Substitutions in a nanobody facing a cofactor-biosynthesis protein, round by round

The target is a dinitrogenase iron-molybdenum cofactor biosynthesis domain-containing protein from Desulfurella.

Target sequence: MKVMMPLIGDVLSEHFGRAQRFVIYEIENGVVKDKKFYDSIEHQEGAFPAWAKSQNVDLVILCGVGPRAIEFFNSYGIDVISGVAPQEHSKTMQDYLDGTLIYTNKSVCEH

Starting nanobody, with residues counted straight along the chain: QVQLQESGGGLVQAGGSLRLSCAASGGTSSILAMAWFRQAPGKAREFAAGIRFSNGRTDYEDSVKGRFTISRDNAKNTMYLQMNSLKPEDTAVYYCAAVRFFRYGRLNWEESIDYWGKGTQVTVSS

Structure prediction before any mutation:
């Protein structure tokens, strides 16, 4: 399973369109196998779901996202978790794997 | 497509023990957690025990705590339920269940199940 998160520094970006880079985690049997970082040099809003599909991403974990972006992800067979607090990506990944990830709202970041 | 196959059910006297097994196959690398549910005659299917793959943490329904132990063999993709001190009220069909996706990022056993086994009957006679 491949999980992607958009970042500013090491923290989840408040909106995927503002991300400086992305991390893709590779998960097997609930354990992190690998992680890789990708620069967001030419990323544009609307192109992000297609790029995620090209990387064989299964799941995206986001702070803020609109319903149209969710529809694009879902049309590519990519599941979306949104409304996650802007915290360090490694903690977010571990909280998800442990089943303890904090959720507040699908379209709004937690502060 | 994940397939779950239960075994180890049967008839046992009250106070006895049984060990249930669940073998998972087909796309199992995506599984994050597994559980046992049970359905007594005329009742809804209810959570009994669960295990999270990332850290091995277990959850138990209050009525089975201290009597049931869930465990996992990673090498065989097999989950077990050791049932000790069995009571007639433990009589049920026991279902293996698997989670591949924590809906809303949190594990809620009743709402998170993606795959179900066919069930195995456990009957505890007095």
């Amino acid at each position: 399973m491949k999980v992607m998160m958009p970042l500013i520094g090491d923290v989840l970006s408040e909106h995927f369109g503002r991300a400086q880079r992305f991390v893709i985690y590779e998960i097997e049997n609930g354990v992190v196998k690998d992680k890789k970082f990708y620069d967001s040099i030419e990323h544009q809003e609307g192109a992000f779901p297609a790029w995620a599909k090209s990387q064989n991403v299964d799941l995206v974990i986001l702070c803020g996202v609109g319903p149209r972006a969710i529809e694009f992800f879902n049309s590519y067979g990519i599941d979306v978790i949104s409304g996650v607090a802007p915290q360090e990506h490694s903690k977010t990944m571990q909280d998800y794997l442990d089943g303890t990830l904090i959720y507040t709202n699908k379209s709004v970041c937690e502060h | 497509q994940v397939q779950l196959q239960e075994s180890g059910g049967g008839l046992v006297q009250a106070g006895g023990s049984l060990r249930l097994s669940c073998a998972a196959s087909g796309g199992t690398s995506s599984i994050l957690a597994m559980a046992w549910f049970r359905q007594a005659p005329g009742k809804a299917r209810e959570f009994a025990a669960g295990i999270r793959f990332s850290n091995g943490r277990t959850d138990y329904e209050d009525s089975v705590k201290g009597r049931f132990t869930i465990s996992r063999d990673n090498a065989k993709n097999t989950m077990y339920l050791q049932m000790n001190s069995l009571k007639p009220e433990d009589t049920a069909v026991y279902y293996c269940a698997a989670v591949r996706f924590f809906r809303y990022g949190r594990l809620n056993w009743e709402e998170s199940i993606d795959y179900w086994g066919k069930g195995t009957q456990v009957t505890v006679s007095s």

Nobody has measured binding for any design here: the structures and the verdicts alike are computed predictions.

Round one made three substitutions in CDR3, the longest of the nanobody's three variable loops: Y104N, G105S and N108D. Together they were predicted to weaken binding, so the starting design remained the running best. In that design, the binder's Y104 packed against the target's Y103, and G105 paired backbone to backbone with the target's L101; N108 had no steady contact. The variant could not be placed reliably on the target. Losing the aromatic ring at 104 may have contributed, but the three changes were not separated.

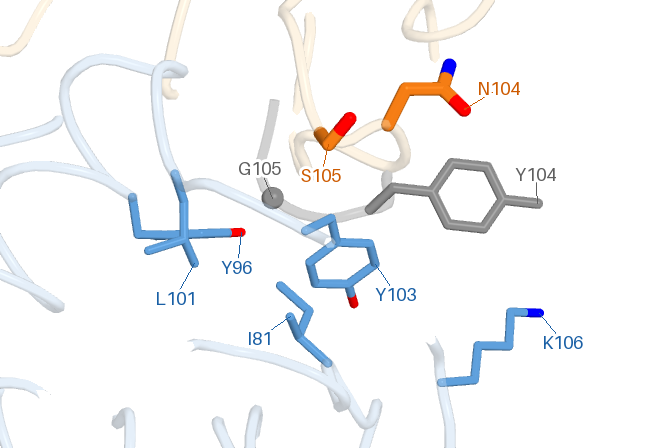
Y104N and G105S in the binder, old side chains gray and new ones orange, laid onto the earlier pose near the target's Y96, L101 and Y103 in blue. Each close-up shows one of several predicted models, with close polar atoms joined by dashes; the text follows the consensus of the predictions, so the two can differ.

Round two returned to the starting design with S29A in CDR1 and F101L and G105V in CDR3. The calculation strongly disfavored the trio, and none of it was kept. S29 had paired through its backbone with the target's N29, and G105 likewise with L101, while F101 only grazed the target's L59, D79 and Y96. No trustworthy placement emerged for the variant. One possible reason is that valine put nonpolar bulk where glycine had lain close to the target.

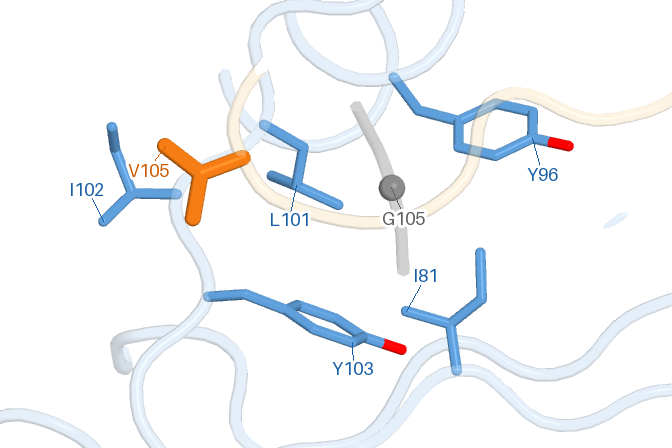
G105V in the binder, laid onto the earlier pose beside the target's L101, I102 and Y103.

Round three combined S54W in CDR2 with F102V and G105Y in CDR3. A large predicted loss followed, and the running best was unchanged. S54 had been hydrogen-bonded to the target's D98 and to the backbone of L97, and F102 had packed on the target's Y96, L97 and G99. The model gave no dependable view of the replacements. Tryptophan is far larger than serine, which may have been hard to fit at 54, though the blame cannot be divided among the three.

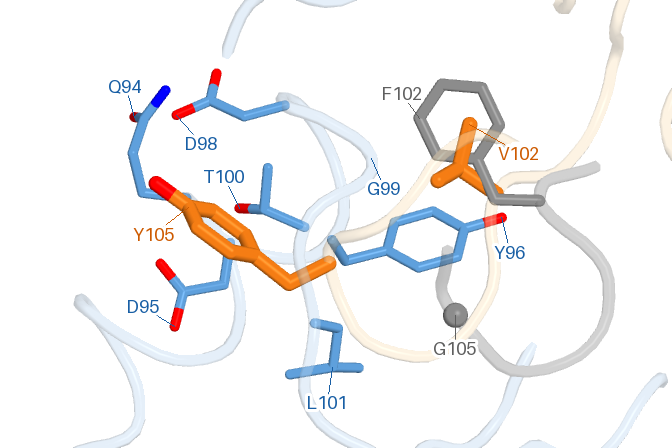
F102V and G105Y in the binder, laid onto the earlier pose around the target's Y96, G99 and L101.

Round four tested N108D alone, in CDR3. On its own it was expected to hurt badly, and the starting design stood. N108 had made no steady contact with the target, and the position of D108 could not be predicted with any certainty. The substitution adds a negative charge, but the contacts do not explain why that should cost so much.

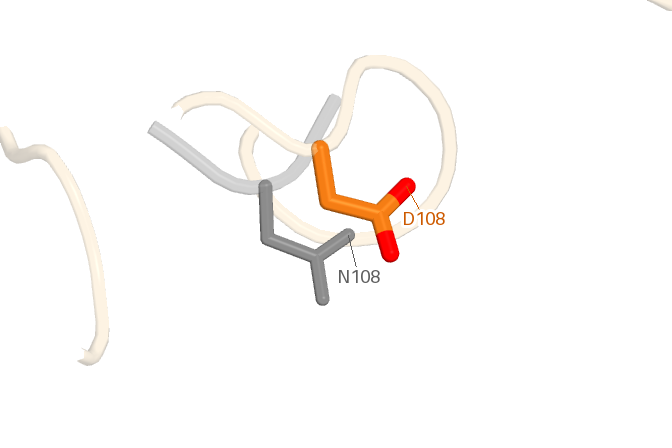
N108D in the binder's CDR3, where no target residue is close enough to be drawn.

Round five made a single CDR2 change, F53L. The modelled interface deteriorated sharply, so F53 stayed. The phenylalanine had packed on the target's N29; how the leucine would sit was left unresolved. Leucine is still nonpolar but lacks the aromatic ring, and that loss may have mattered in this version of the binder.

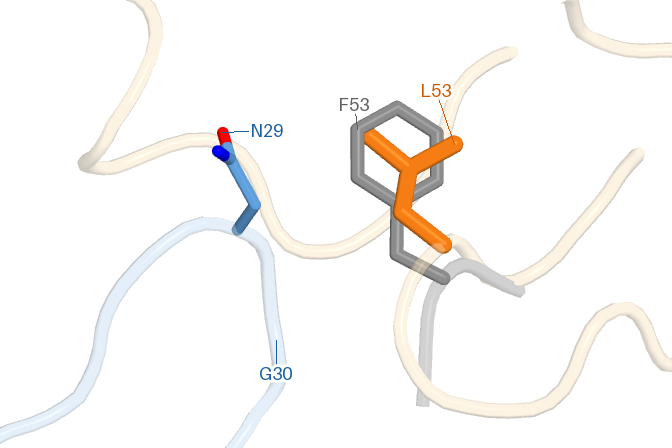
F53L in the binder, laid onto the earlier pose near the target's N29 and G30.

Round six brought together R52Y in CDR2 and F102Y and G105S in CDR3. This set was predicted to bind better, and all three substitutions were carried forward. At 52, an arginine side chain bonded to the backbone of the target's D98 gave way to a tyrosine packing on D98. Y102 kept the contacts of F102 with the target's Y96, L97 and G99, and its side chain added a hydrogen bond to the backbone of L97. The S105 side chain bonded to the backbones of L101 and Y103, replacing the glycine's backbone pairing. There were costs too: Y104 no longer packed on the target's Y103, and L107 lost its backbone pairing with G99. The new hydroxyl groups at 102 and 105 plausibly helped, although the gain belongs to the set.

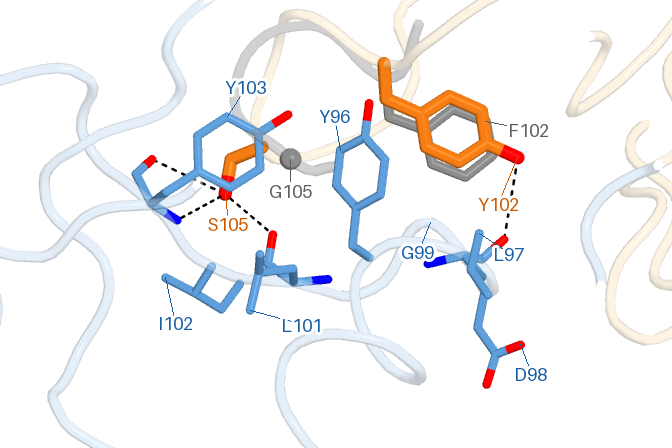
F102Y and G105S in the binder, beside the target's Y96, L97, L101 and Y103.

Round seven added N55Q in CDR2 and F101L and Y104N in CDR3 to that design. The set was favored by the calculation and became the new running best. Q55 gave up the hydrogen bond N55 had made to the target's D98, keeping only a light touch on Q94 and D98. L101 packed on the target's M1 as well as D79, where F101 had reached only D79. N104 kept the backbone hydrogen bond to Y103 that Y104 had made. Nearby, S54 gained a hydrogen bond to Q94 and lost the one to the backbone of L97. Leucine's fit against nonpolar M1 may be part of the gain, but no single change can claim it.

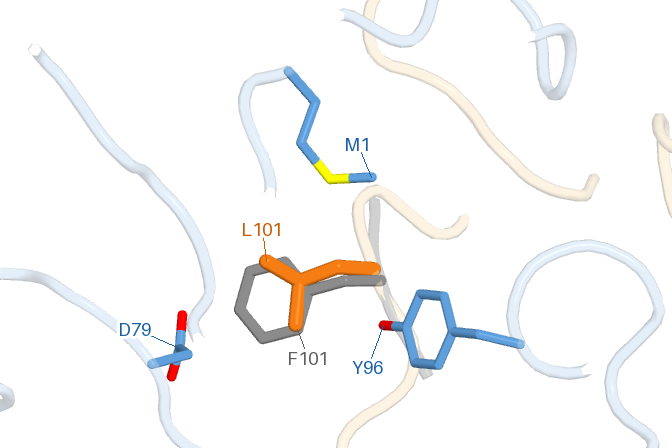
F101L in the binder, with the target's M1, D79 and Y96.

Round eight altered Y52S and F53M in CDR2 and S105D in CDR3. A much weaker binder was expected, and the running best held. Y52 had packed on the target's D98 and G99, F53 on N29, and S105 had both packed on and hydrogen-bonded with Y103. The model could not settle on a binding arrangement for the variant. Serine at 52 is too small to replace the contact surface of tyrosine, a likely but unproven factor.

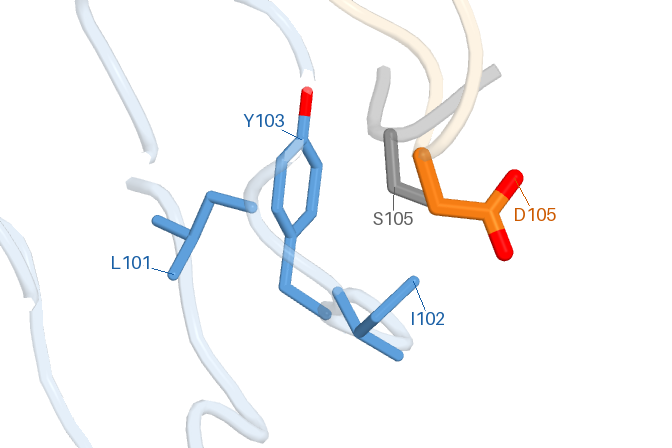
S105D in the binder, near the target's L101, I102 and Y103.

Round nine changed one CDR1 residue, I31T. It was expected to help, and T31 joined the running best. Both the isoleucine and the threonine made only marginal contact with the target's N29 and G30. The listed contacts therefore offer no explanation for the improvement.

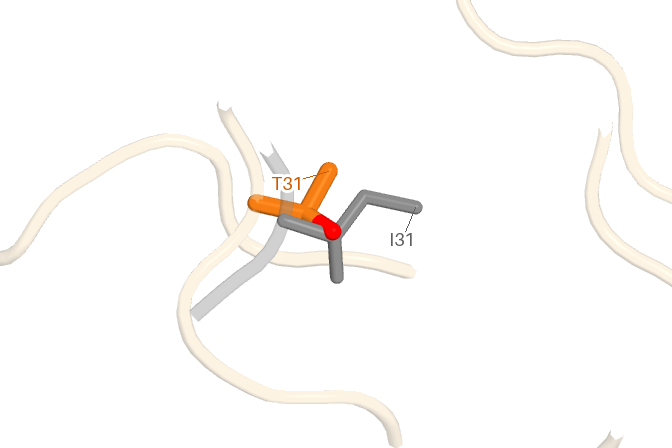
I31T in the binder's CDR1, with no target residue close enough to be drawn.

Round ten replaced a charged CDR3 residue: R100N. The result was a predicted loss, and R100 was retained. R100 had formed a salt bridge with the target's D79, whereas N100 only brushed M1. The neighboring R103 also lost its salt bridge with D79, and L101 shifted its packing from M1 to L59. Asparagine carries no charge, so a weaker attraction to the acidic D79 is a reasonable inference.

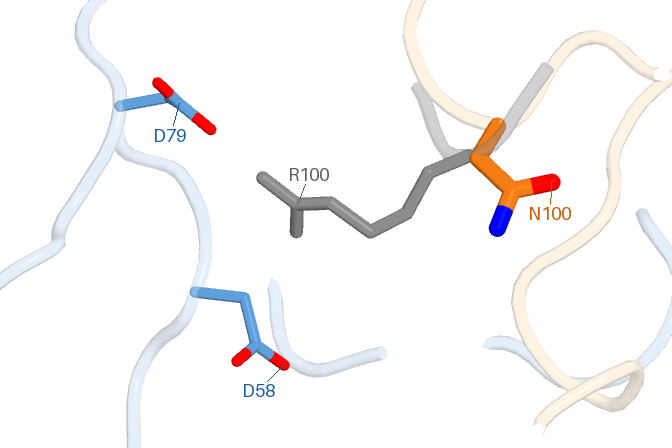
R100N in the binder, facing the target's D58 and D79.

Round eleven combined T31N in CDR1, S54Y in CDR2 and Y102V in CDR3. The calculation came down heavily against this group, and nothing was adopted. S54 had been hydrogen-bonded to the target's Q94 and D98, and Y102 had packed on Y96, L97 and G99; T31 was only at the margin. The new contacts could not be modelled with assurance. Valine removes the aromatic ring at 102, which may have contributed.

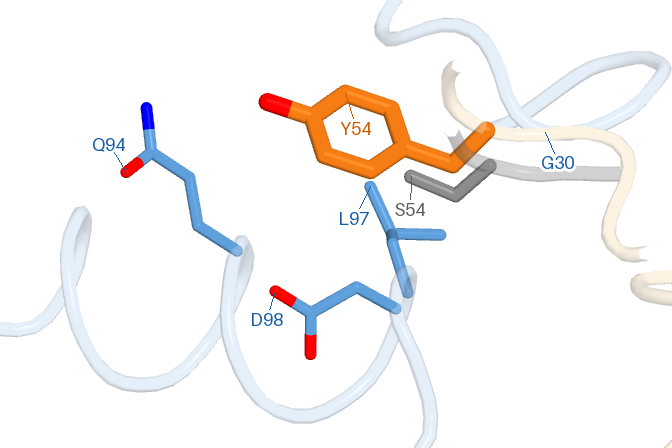
S54Y in the binder, among the target's G30, Q94, L97 and D98.

Round twelve tried R57Y in CDR2 with L101K and N104I in CDR3. The modelled interface became much worse, leaving the running best in place. R57 had lain at the edge of the target's D98, G99 and T100, L101 had packed on M1 and D79, and N104 had used its backbone to bond with Y103. Where the three new residues would settle remained unclear. Removing the positive charge at 57, close to acidic D98, is one possible cause among several.

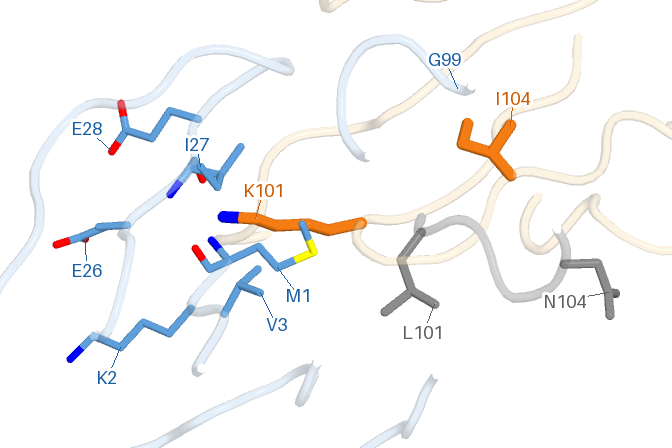
L101K and N104I in the binder, laid onto the earlier pose near the target's M1, I27 and G99.

Round thirteen revisited CDR2 with Q55I alone. The predicted binding was essentially level, so Q55 was kept. Q55 had touched the target's Q94 and D98 only lightly, while I55 packed on D98. Isoleucine offers nonpolar contact but no hydrogen-bonding side chain, and those effects may roughly cancel.

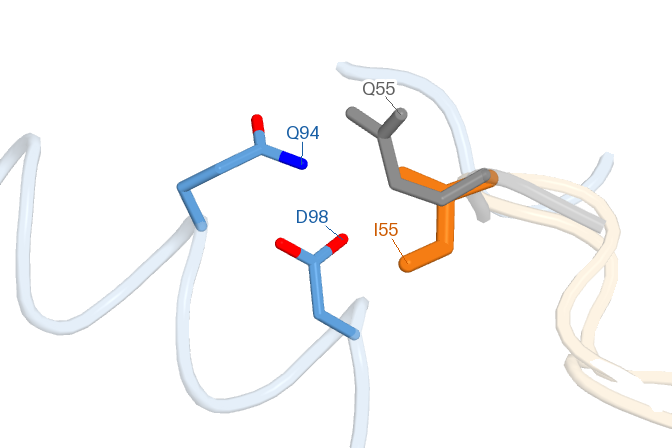
Q55I in the binder, beside the target's Q94 and D98.

Round fourteen changed L32E in CDR1 together with Y52R and S54L in CDR2. A severe loss was predicted, and all three were dropped. L32 had packed on the target's M1 and Y96, Y52 on G99, and S54 had hydrogen-bonded to Q94 and D98. No firm binding pose was obtained. A charged glutamate is a poor substitute for leucine beside nonpolar M1, so L32E may have hurt, but it was not tested apart from the others.

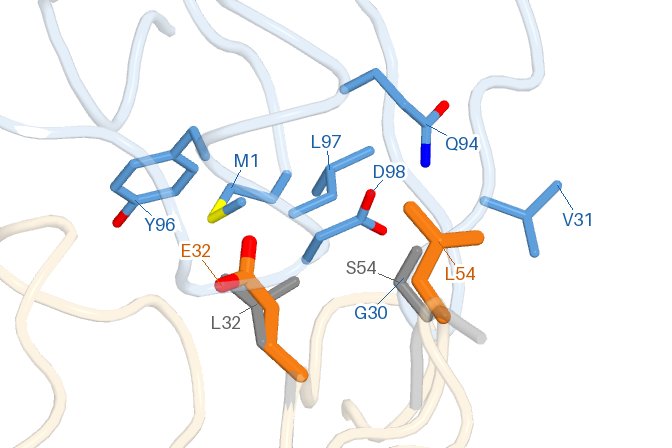
L32E and S54L in the binder, laid onto the earlier pose near the target's M1, Q94, Y96 and D98.

Round fifteen came back to position 100 with R100K. The calculation saw no real difference, and the arginine stayed. R100's salt bridge with the target's D79 was replaced by slight contacts from K100 to M1 and D58. Lysine keeps the positive charge that asparagine lacked, which may explain why this change cost little.

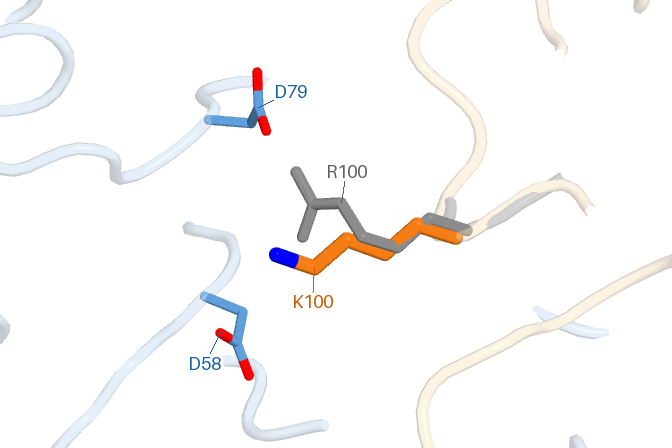
R100K in the binder, facing the target's D58 and D79.

Round sixteen cut back a large CDR3 side chain with Y102A. By itself, it was predicted to weaken binding greatly, and Y102 remained. The tyrosine had packed on the target's Y96, L97 and G99, with its backbone hydrogen-bonded to Y96. The model offered no reliable placement for A102. Alanine is small and has no ring, so the loss of contact surface is a likely reason.

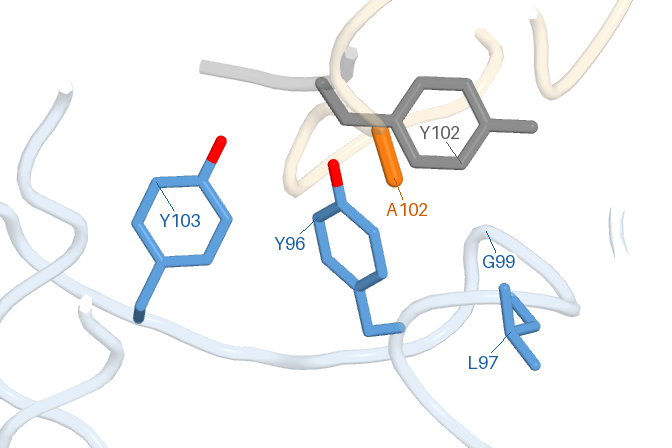
Y102A in the binder, among the target's Y96, L97, G99 and Y103.

Round seventeen tested F53L again, this time on the running best. The modelled interface improved, and L53 was carried forward. Both residues packed on the target's N29, but with leucine in place the side chain of R57 also gained a hydrogen bond to the backbone of D98. The same substitution had been strongly disfavored in the starting design, so its effect probably depends on the residues changed in between. Which of them matters was not tested.

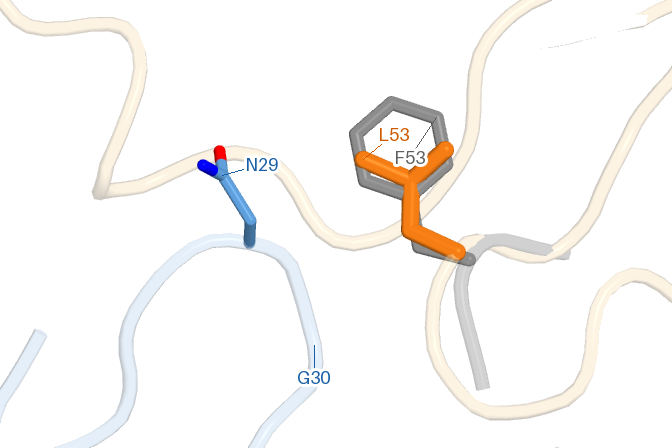
F53L in the binder, near the target's N29 and G30.

The best design overall was the one from round seventeen, predicted to be a far stronger binder than the starting nanobody. It carries I31T, R52Y, F53L, N55Q, F101L, F102Y, Y104N and G105S.

Final nanobody: QVQLQESGGGLVQAGGSLRLSCAASGGTSSTLAMAWFRQAPGKAREFAAGIYLSQGRTDYEDSVKGRFTISRDNAKNTMYLQMNSLKPEDTAVYYCAAVRLYRNSRLNWEESIDYWGKGTQVTVSS

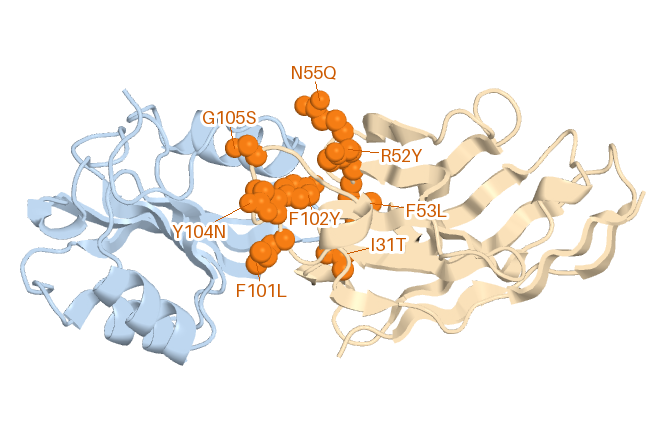
The whole modelled complex, with the target in pale blue, the nanobody in pale orange and the side chains that differ from the start as orange spheres.

What this target wants, as far as the predictions go, is a binder that follows its stretch from Q94 to N105 and also reaches M1, N29 and D79. The clearest demand is at binder position 102. An aromatic side chain there covers the target's Y96, L97 and G99; alanine alone brought a large predicted loss, and valine appeared only in groups that failed badly. Position 100 favors a positive charge near the target's D79 and D58: arginine and lysine scored alike, and asparagine did worse. R103 also forms a salt bridge with D79, but was never changed itself.

Position 54 seems to want a small, polar residue that can hydrogen-bond with the target's Q94 and D98. Tryptophan, tyrosine and leucine all came with large losses, though always alongside other changes. Nonpolar leucines suit positions 32 and 101, which lie against the target's M1; the charged replacements tried there failed, again only in groups. R57 is worth keeping for its contact with D98, with the same caution. At 52, tyrosine belonged to a favored set, while serine and a return to arginine appeared in failing ones.

Serine at 105 can bond to the target's backbone, but it was part of one favored set and one disfavored set. Valine, tyrosine and aspartate there appeared only in sets with large losses. Position 55 is tolerant: glutamine and isoleucine came out about even. Threonine was favored over isoleucine at 31, and N108 is best not changed to aspartate, although the contacts explain neither result. Finally, F53L was predicted to hurt in one background and help in another, so the predictions favor retesting a rejected substitution once its surroundings have changed.